User: The target is a putative zinc ribbon domain-containing protein from Bacteroidota.

Target sequence: MEKFCQSCSMPLDSNEIRGTEKDGSKSNEYCIYCYKDGAFTSPNMSMKQMETIVKMQMEKRHIPANIITMAVEALPNLKRWKKNAL

Starting nanobody, numbered sequentially: DVQLVESGGGLVQAGGSLRLSCAASGFTVSDYNMYWGRQAPGKGREWVSGILPIGGSTAYASSVKGRFTISRDNAKNTLYLQMNNLKPEDTALYYCARIDVGASDYGSMYWGQGTQVTVSS

A model of the two together, with the target as the first chain:
Amino acid sequence: MEKFCQSCSMPLDSNEIRGTEKDGSKSNEYCIYCYKDGAFTSPNMSMKQMETIVKMQMEKRHIPANIITMAVEALPNLKRWKKNAL
Amino acid sequence: DVQLVESGGGLVQAGGSLRLSCAASGFTVSDYNMYWGRQAPGKGREWVSGILPIGGSTAYASSVKGRFTISRDNAKNTLYLQMNNLKPEDTALYYCARIDVGASDYGSMYWGQGTQVTVSS
Repeated sequence: MEKFCQSCSMPLDSNEIRGTEKDGSKSNEYCIYCYKDGAFTSPNMSMKQMETIVKMQMEKRHIPANIITMAVEALPNLKRWKKNAL
Repeated sequence: DVQLVESGGGLVQAGGSLRLSCAASGFTVSDYNMYWGRQAPGKGREWVSGILPIGGSTAYASSVKGRFTISRDNAKNTLYLQMNNLKPEDTALYYCARIDVGASDYGSMYWGQGTQVTVSS
């Protein structure tokens, strides 16, 4: 089981945050905000759009821009966004 | 229960050094985005450094870059801030934090009570 959502980096540290498969079972890889009923909630979203969302959530918490940049630069390593994983 | 306990603050002369510690319980430090922040008297909070879980990449605010170093010791489940060449403007309450990122504001934010650093001229 992954420790972080492989779409947005959200920690998967409770069953309520885990996404769902088509049979209703909990996802081992994705959070509920990204993945429901066996599919991504926004399947056509680009990695750049996800970076923008994560940046906005960190800005709401007044995190400095250089720290935000470091965190969003980790997103391309997640399974959803890895080009060579397919 | 998630707890963060800072220590190592004190009074130091300008140009001196201090090493701050943040002992974590209830989670594994190396698994999360971890940060040091500070709050000077009468001022807002300022984030000074962060460290990512995978790869251990670090970042610093421009005001402390080259002087401060964030690190962690996974065996002790502890985050550190090495502060060198301290200046009077570094005087603040220093705290560590775990800030969970993601596509929603659901993610948690945990922080300690802080440790006071006072730099005399």

All structures and binding outcomes here are computed predictions, not measurements.

What happens on mutating the binder's tyrosine 106 to leucine?

Reply: The predicted effect is positive, and Leu106 enters the running best. In CDR3, tyrosine lies against target Met10, Ile17 and Tyr33, whereas leucine only grazes Met10, Ile17 and Ile32. Two backbone hydrogen bonds disappear, but binder Tyr32 gains a hydrogen bond to target Asp13 and binder Ala103 meets target Tyr33, so the benefit may be indirect.

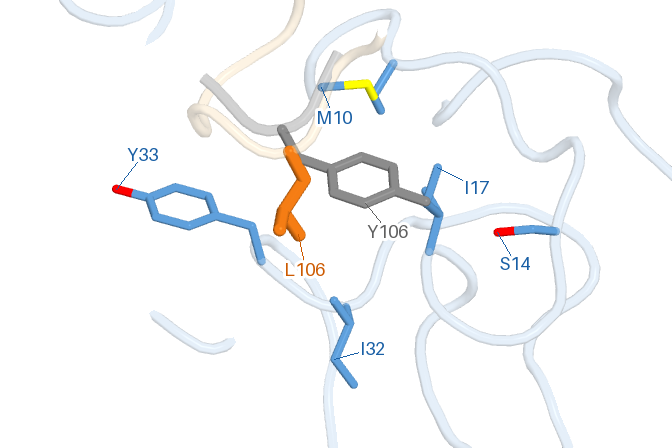
Tyrosine 106 (gray) to leucine (orange), with target Met10, Ile17, Ile32 and Tyr33 in blue. In every panel, a dashed line is a polar contact in that particular model; the text follows the consensus of the predictions, so the two can differ.

User: What about aspartate 31 to proline with glycine 107 to tyrosine?

Reply: The pair is predicted to destabilize the complex. In CDR1, Pro31 trades a salt bridge with target Lys3 for contact with Phe4. In CDR3, Tyr107 keeps the backbone hydrogen bond to target Arg61 and adds Met10. The lost charge pairing may matter, but neither mutation is isolated.

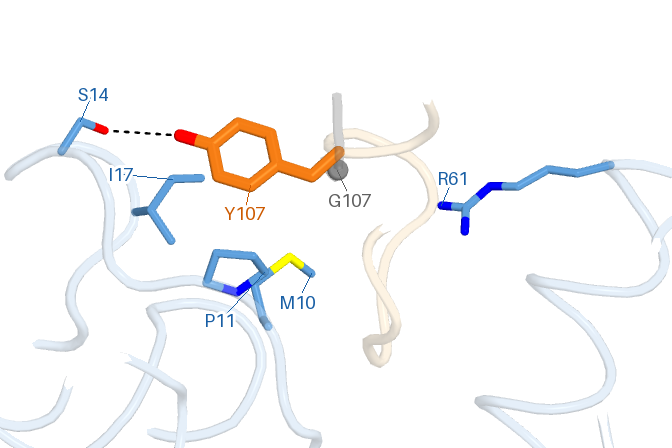
Glycine 107 to tyrosine, with target Met10 and Arg61.

User: And alanine 103 to proline?

Reply: Its predicted effect is negative. This CDR3 residue still touches target Cys8 and Met50 but loses Tyr33, which binder Leu106 picks up. Proline's ring may fit this site less well than alanine's small methyl group.

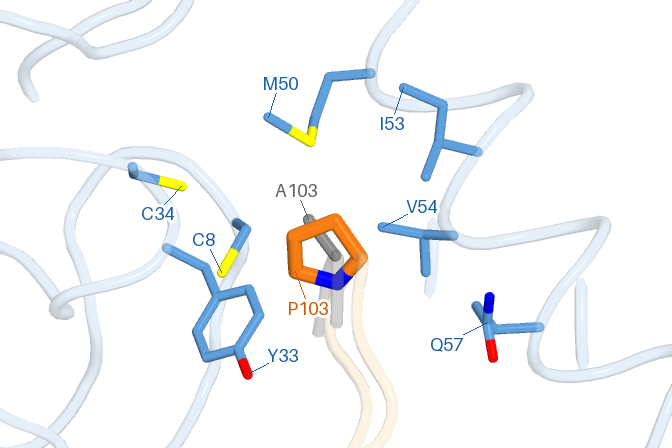
Alanine 103 to proline, with target Cys8, Tyr33 and Met50.

User: How does tyrosine 35 to phenylalanine fare?

Reply: Removing this CDR1 hydroxyl is predicted to destabilize the complex. Either ring rests against target Ile67, so the contacts do not explain the result.

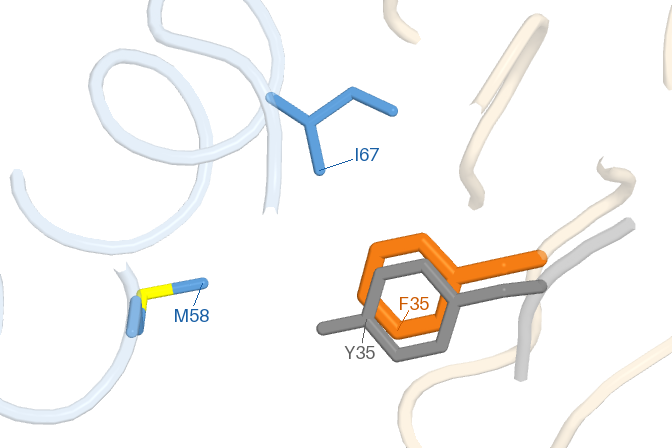
Tyrosine 35 to phenylalanine, with target Met58 and Ile67.

User: What does serine 104 to arginine do?

Reply: The predicted effect is negative. Both CDR3 residues contact target Tyr33, but with arginine present, binder Ala103 loses that ring, and target Phe4 passes from binder Pro53 to Tyr32. The long, charged side chain may disturb nearby packing.

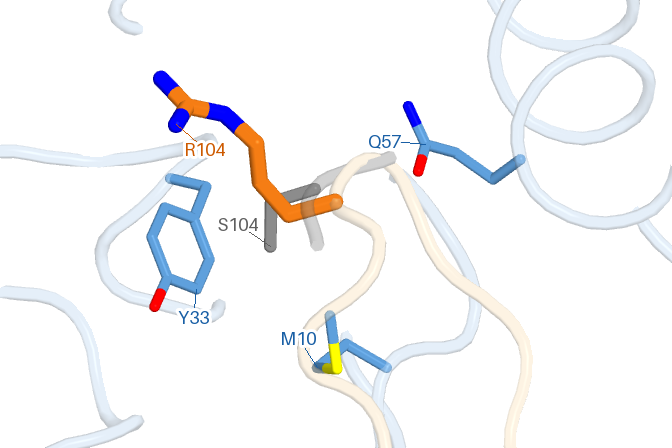
Serine 104 to arginine, with target Met10, Tyr33 and Gln57.

User: And aspartate 31 to tryptophan with serine 104 to alanine?

Reply: Together they are predicted to destabilize the complex. Trp31 touches target Lys3 but cannot form aspartate's salt bridge, while Ala104 retains target Tyr33. This again suggests the charge is useful, though losing serine could also contribute.

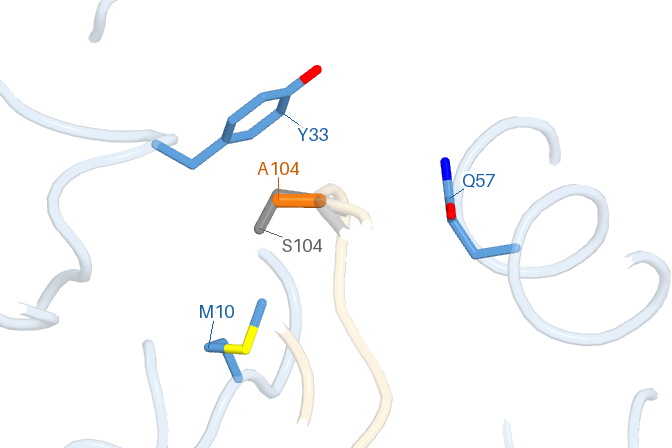
Serine 104 to alanine, with target Met10, Tyr33 and Gln57.

User: What comes of alanine 103 to leucine with glycine 107 to tyrosine?

Reply: This trial has a negative predicted effect. Leu103 exchanges target Tyr33 for Cys34 and Ile53. Tyr107 lies along target Gln57 and Arg61, without glycine's backbone hydrogen bond to Arg61. The added packing apparently does not repay the losses.

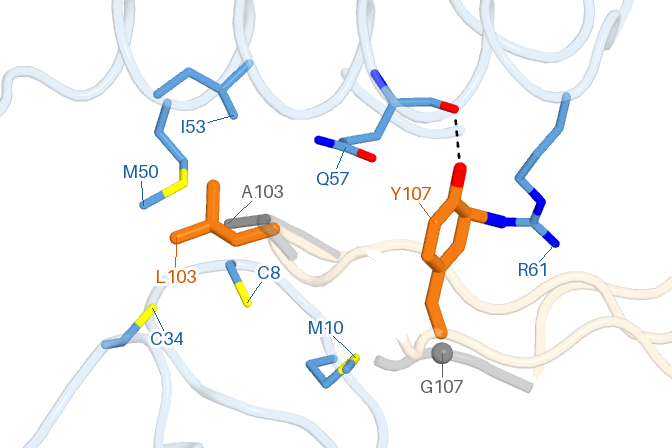
Alanine 103 to leucine and glycine 107 to tyrosine, with target Cys34, Ile53, Gln57 and Arg61.

User: What about leucine 52 to serine with glycine 55 to arginine?

Reply: These CDR2 mutations are predicted to stabilize the complex, and both join the running best. Ser52 keeps target Met70 but gives up Ala71, and position 55 has no persistent contact before or after. Binder Trp47 shifts its hydrogen bond from the backbone of target His62 to that of Arg61. Nothing here clearly explains the gain or singles out either mutation.

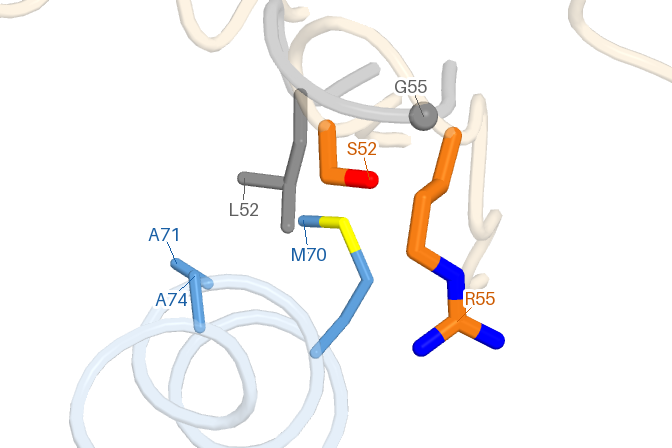
Leucine 52 to serine and glycine 55 to arginine, with target Met70, Ala71 and Ala74.

User: And serine 104 to proline?

Reply: The predicted effect is negative. Proline keeps target Tyr33 and adds a backbone hydrogen bond to Gln57, but binder Ala103 loses target Cys8 and Tyr33. As with arginine, the cost may fall on the neighbor.

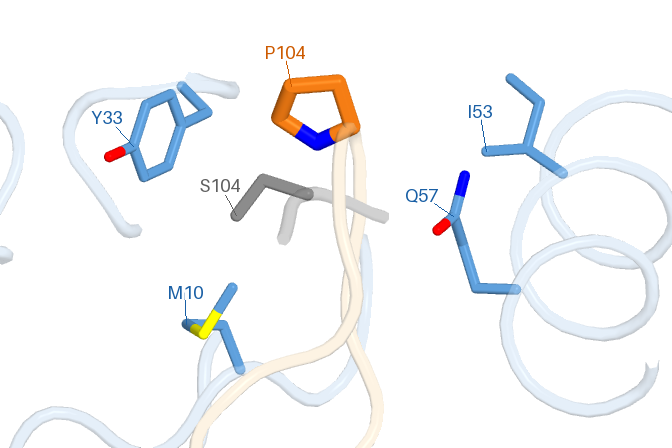
Serine 104 to proline, with target Tyr33 and Gln57.

User: How about glycine 102 to arginine with alanine 103 to leucine?

Reply: They are predicted to destabilize the complex severely. In the running best, CDR3's Gly102 skims target Cys8, Met10, Val54 and Gln57, while Ala103 meets target Cys8, Tyr33 and Met50. The mutant cannot be placed reliably, so its contacts are unknown, though crowding is plausible.

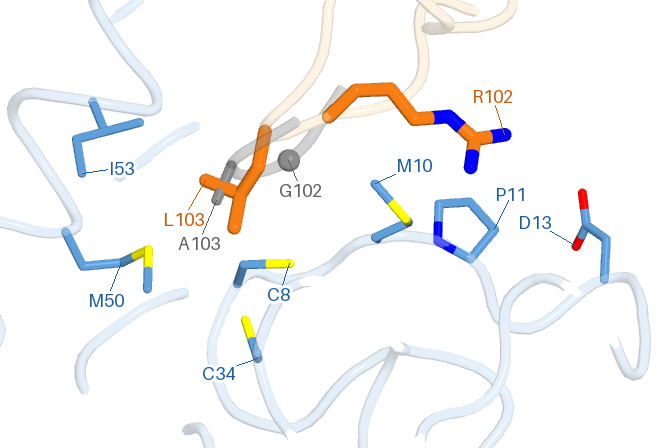
Glycine 102 to arginine and alanine 103 to leucine, with target Cys8, Met10 and Met50.

User: What does alanine 103 to isoleucine do?

Reply: Its predicted effect is negative. Isoleucine keeps target Cys8, Tyr33 and Met50 and adds Cys34, so the contacts do not account for the decline. The site seems to prefer a small residue.

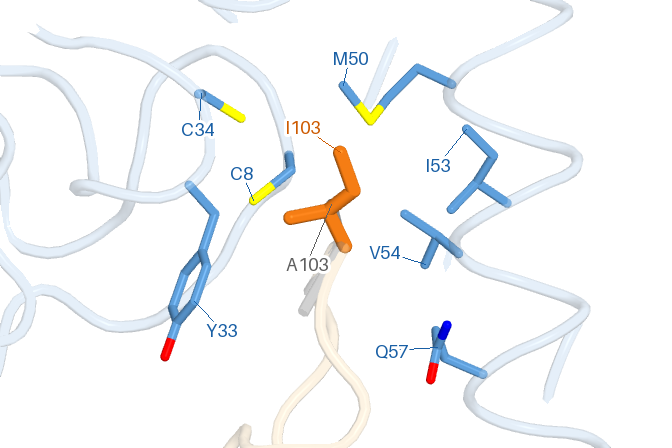
Alanine 103 to isoleucine, with target Cys8, Tyr33, Cys34 and Met50.

User: And glycine 102 to tyrosine?

Reply: The predicted effect is strongly negative, and as with arginine here, there is no trustworthy bound arrangement. This time the mutation is isolated, suggesting that position 102 lacks room for a large side chain, or needs glycine's backbone freedom.

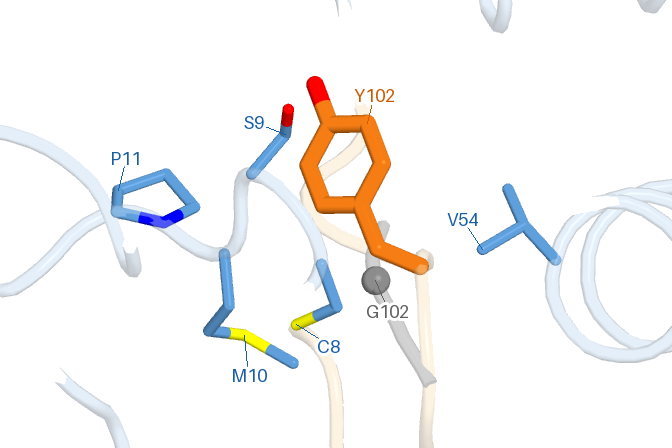
Glycine 102 to tyrosine, with target Cys8, Met10 and Val54.

User: What about proline 53 to arginine with serine 108 to proline?

Reply: The predicted effect is positive, and both are carried forward. In CDR2, Pro53 has no lasting contact in the running best, whereas arginine reaches target Phe4 and hydrogen-bonds to Ser9. In CDR3, position 108 only brushes target Arg61 either way, though proline may stiffen the loop. New hydrogen bonds also link binder Asn33 to target Ala71 and binder Ala103 to target Gln57. The credit cannot be divided.

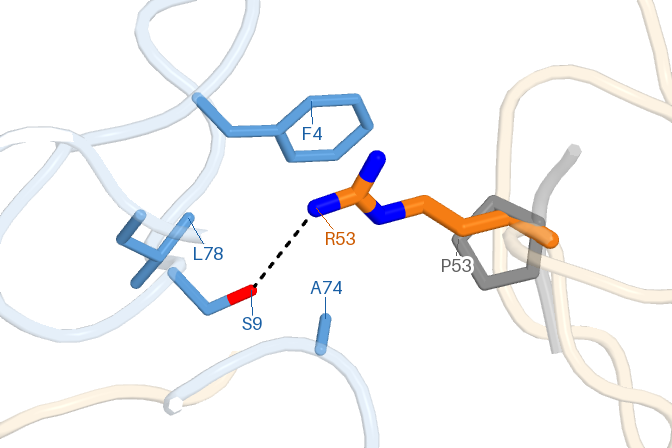
Proline 53 to arginine, with target Phe4 and Ser9.

User: What happens with serine 52 to leucine and valine 101 to isoleucine?

Reply: The combination is predicted to destabilize the complex greatly. Leu52 regains target Ala71, but hydrogen bonds from binder Ser52 and Ser57 to target Glu73 vanish, as does binder Asn33's bond. In CDR3, Ile101 keeps target Met58 and loses Gln57. The broken polar network is a plausible cause.

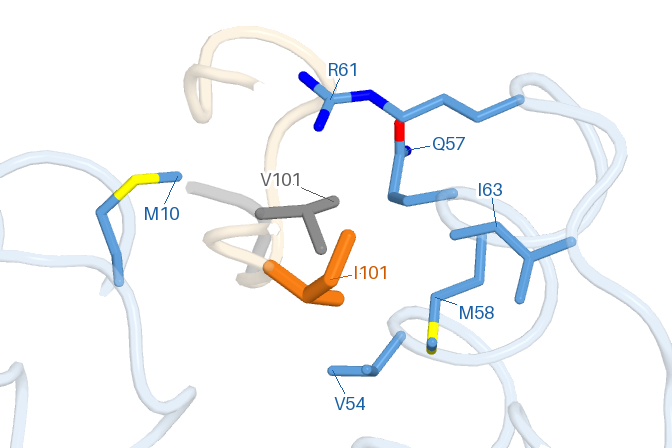
Valine 101 to isoleucine, with target Gln57 and Met58.

User: And isoleucine 51 to valine with alanine 59 to aspartate?

Reply: This CDR2 pair has a strongly negative predicted effect. Position 51 remains marginal to target Met70. Ala59 nestles against target Ile67 and Met70, whereas aspartate merely grazes Met70. A charge probably suits that hydrophobic patch poorly, although the valine may contribute.

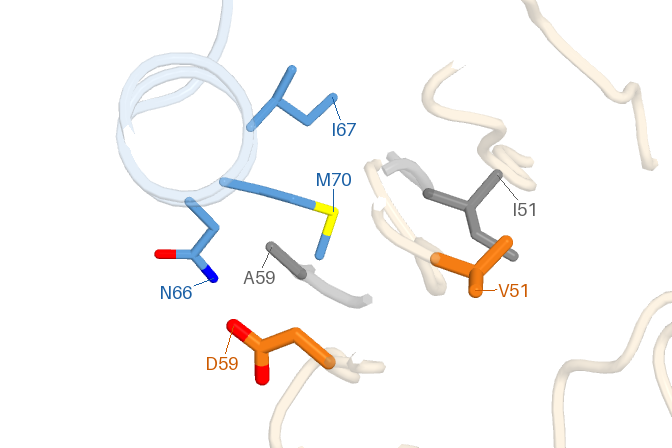
Isoleucine 51 to valine and alanine 59 to aspartate, with target Asn66, Ile67 and Met70.

User: How do arginine 53 to methionine and glycine 107 to tryptophan fare?

Reply: They are predicted to destabilize the complex sharply. Met53 retains target Phe4 but loses the hydrogen bond to Ser9. Trp107 leans on target Gln57 and Arg61, giving up the backbone bond to Arg61, and binder Ala103 loses its bond to target Gln57. Either mutation could be responsible.

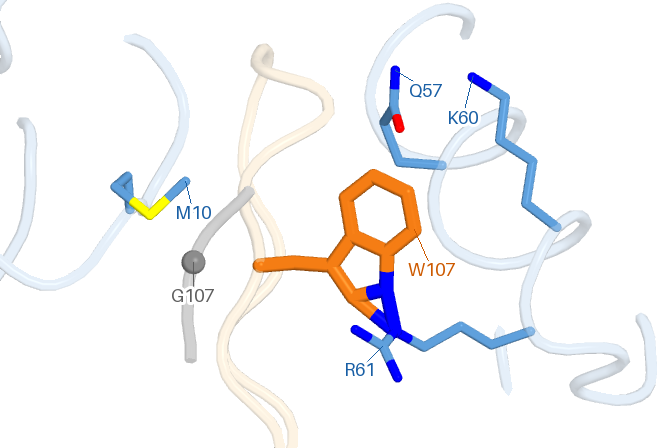
Glycine 107 to tryptophan, with target Gln57 and Arg61.

User: And valine 101 to isoleucine alone?

Reply: This mutation is predicted to stabilize the complex and joins the running best. Isoleucine keeps valine's contacts with target Gln57 and Met58, perhaps filling the space better. That implicates binder Leu52 in the earlier pair's decline.

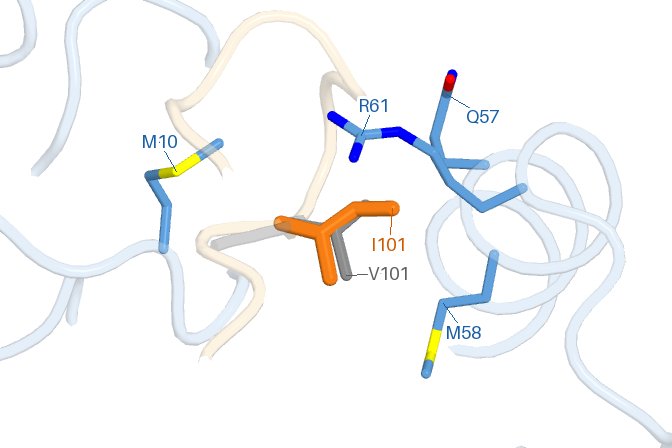
Valine 101 to isoleucine, with target Met10, Gln57 and Met58.

User: Which design is best overall?

Reply: The one carrying Ser52, Arg53, Arg55, Ile101, Leu106 and Pro108, predicted to bind far better than the start: DVQLVESGGGLVQAGGSLRLSCAASGFTVSDYNMYWGRQAPGKGREWVSGISRIRGSTAYASSVKGRFTISRDNAKNTLYLQMNNLKPEDTALYYCARIDIGASDLGPMYWGQGTQVTVSS

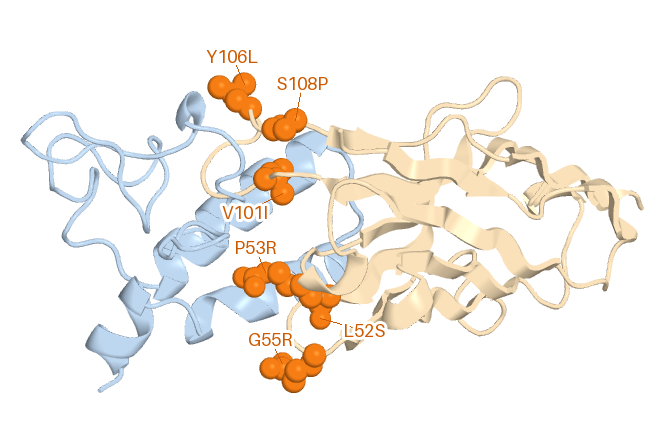
The final complex, with the target pale blue, the binder pale orange and mutated side chains as orange spheres.

User: What does this target want from a binder?

Reply: The predictions favor a compact CDR3, with glycine at 102 and 107, alanine at 103 against target Cys8 and Met50, serine at 104 and leucine at 106 beside target Tyr33, and isoleucine at 101 against target Met58.

They also favor polar partners. In the final model, binder Asp31 and Arg98 pair with target Lys3 and Asp13, binder Arg53 bonds to target Ser9, and binder Ser52, Arg55 and Ser57 converge on target Glu73. Binder Tyr35, Trp47 and Ala59 cover the target's hydrophobic Ile63, Ile67 and Met70.

They disfavor bulk at binder positions 102 to 104 and phenylalanine at 35. Paired mutations also argue against leucine at 52, aspartate at 59, aromatics at 107 and removing the charge at 31.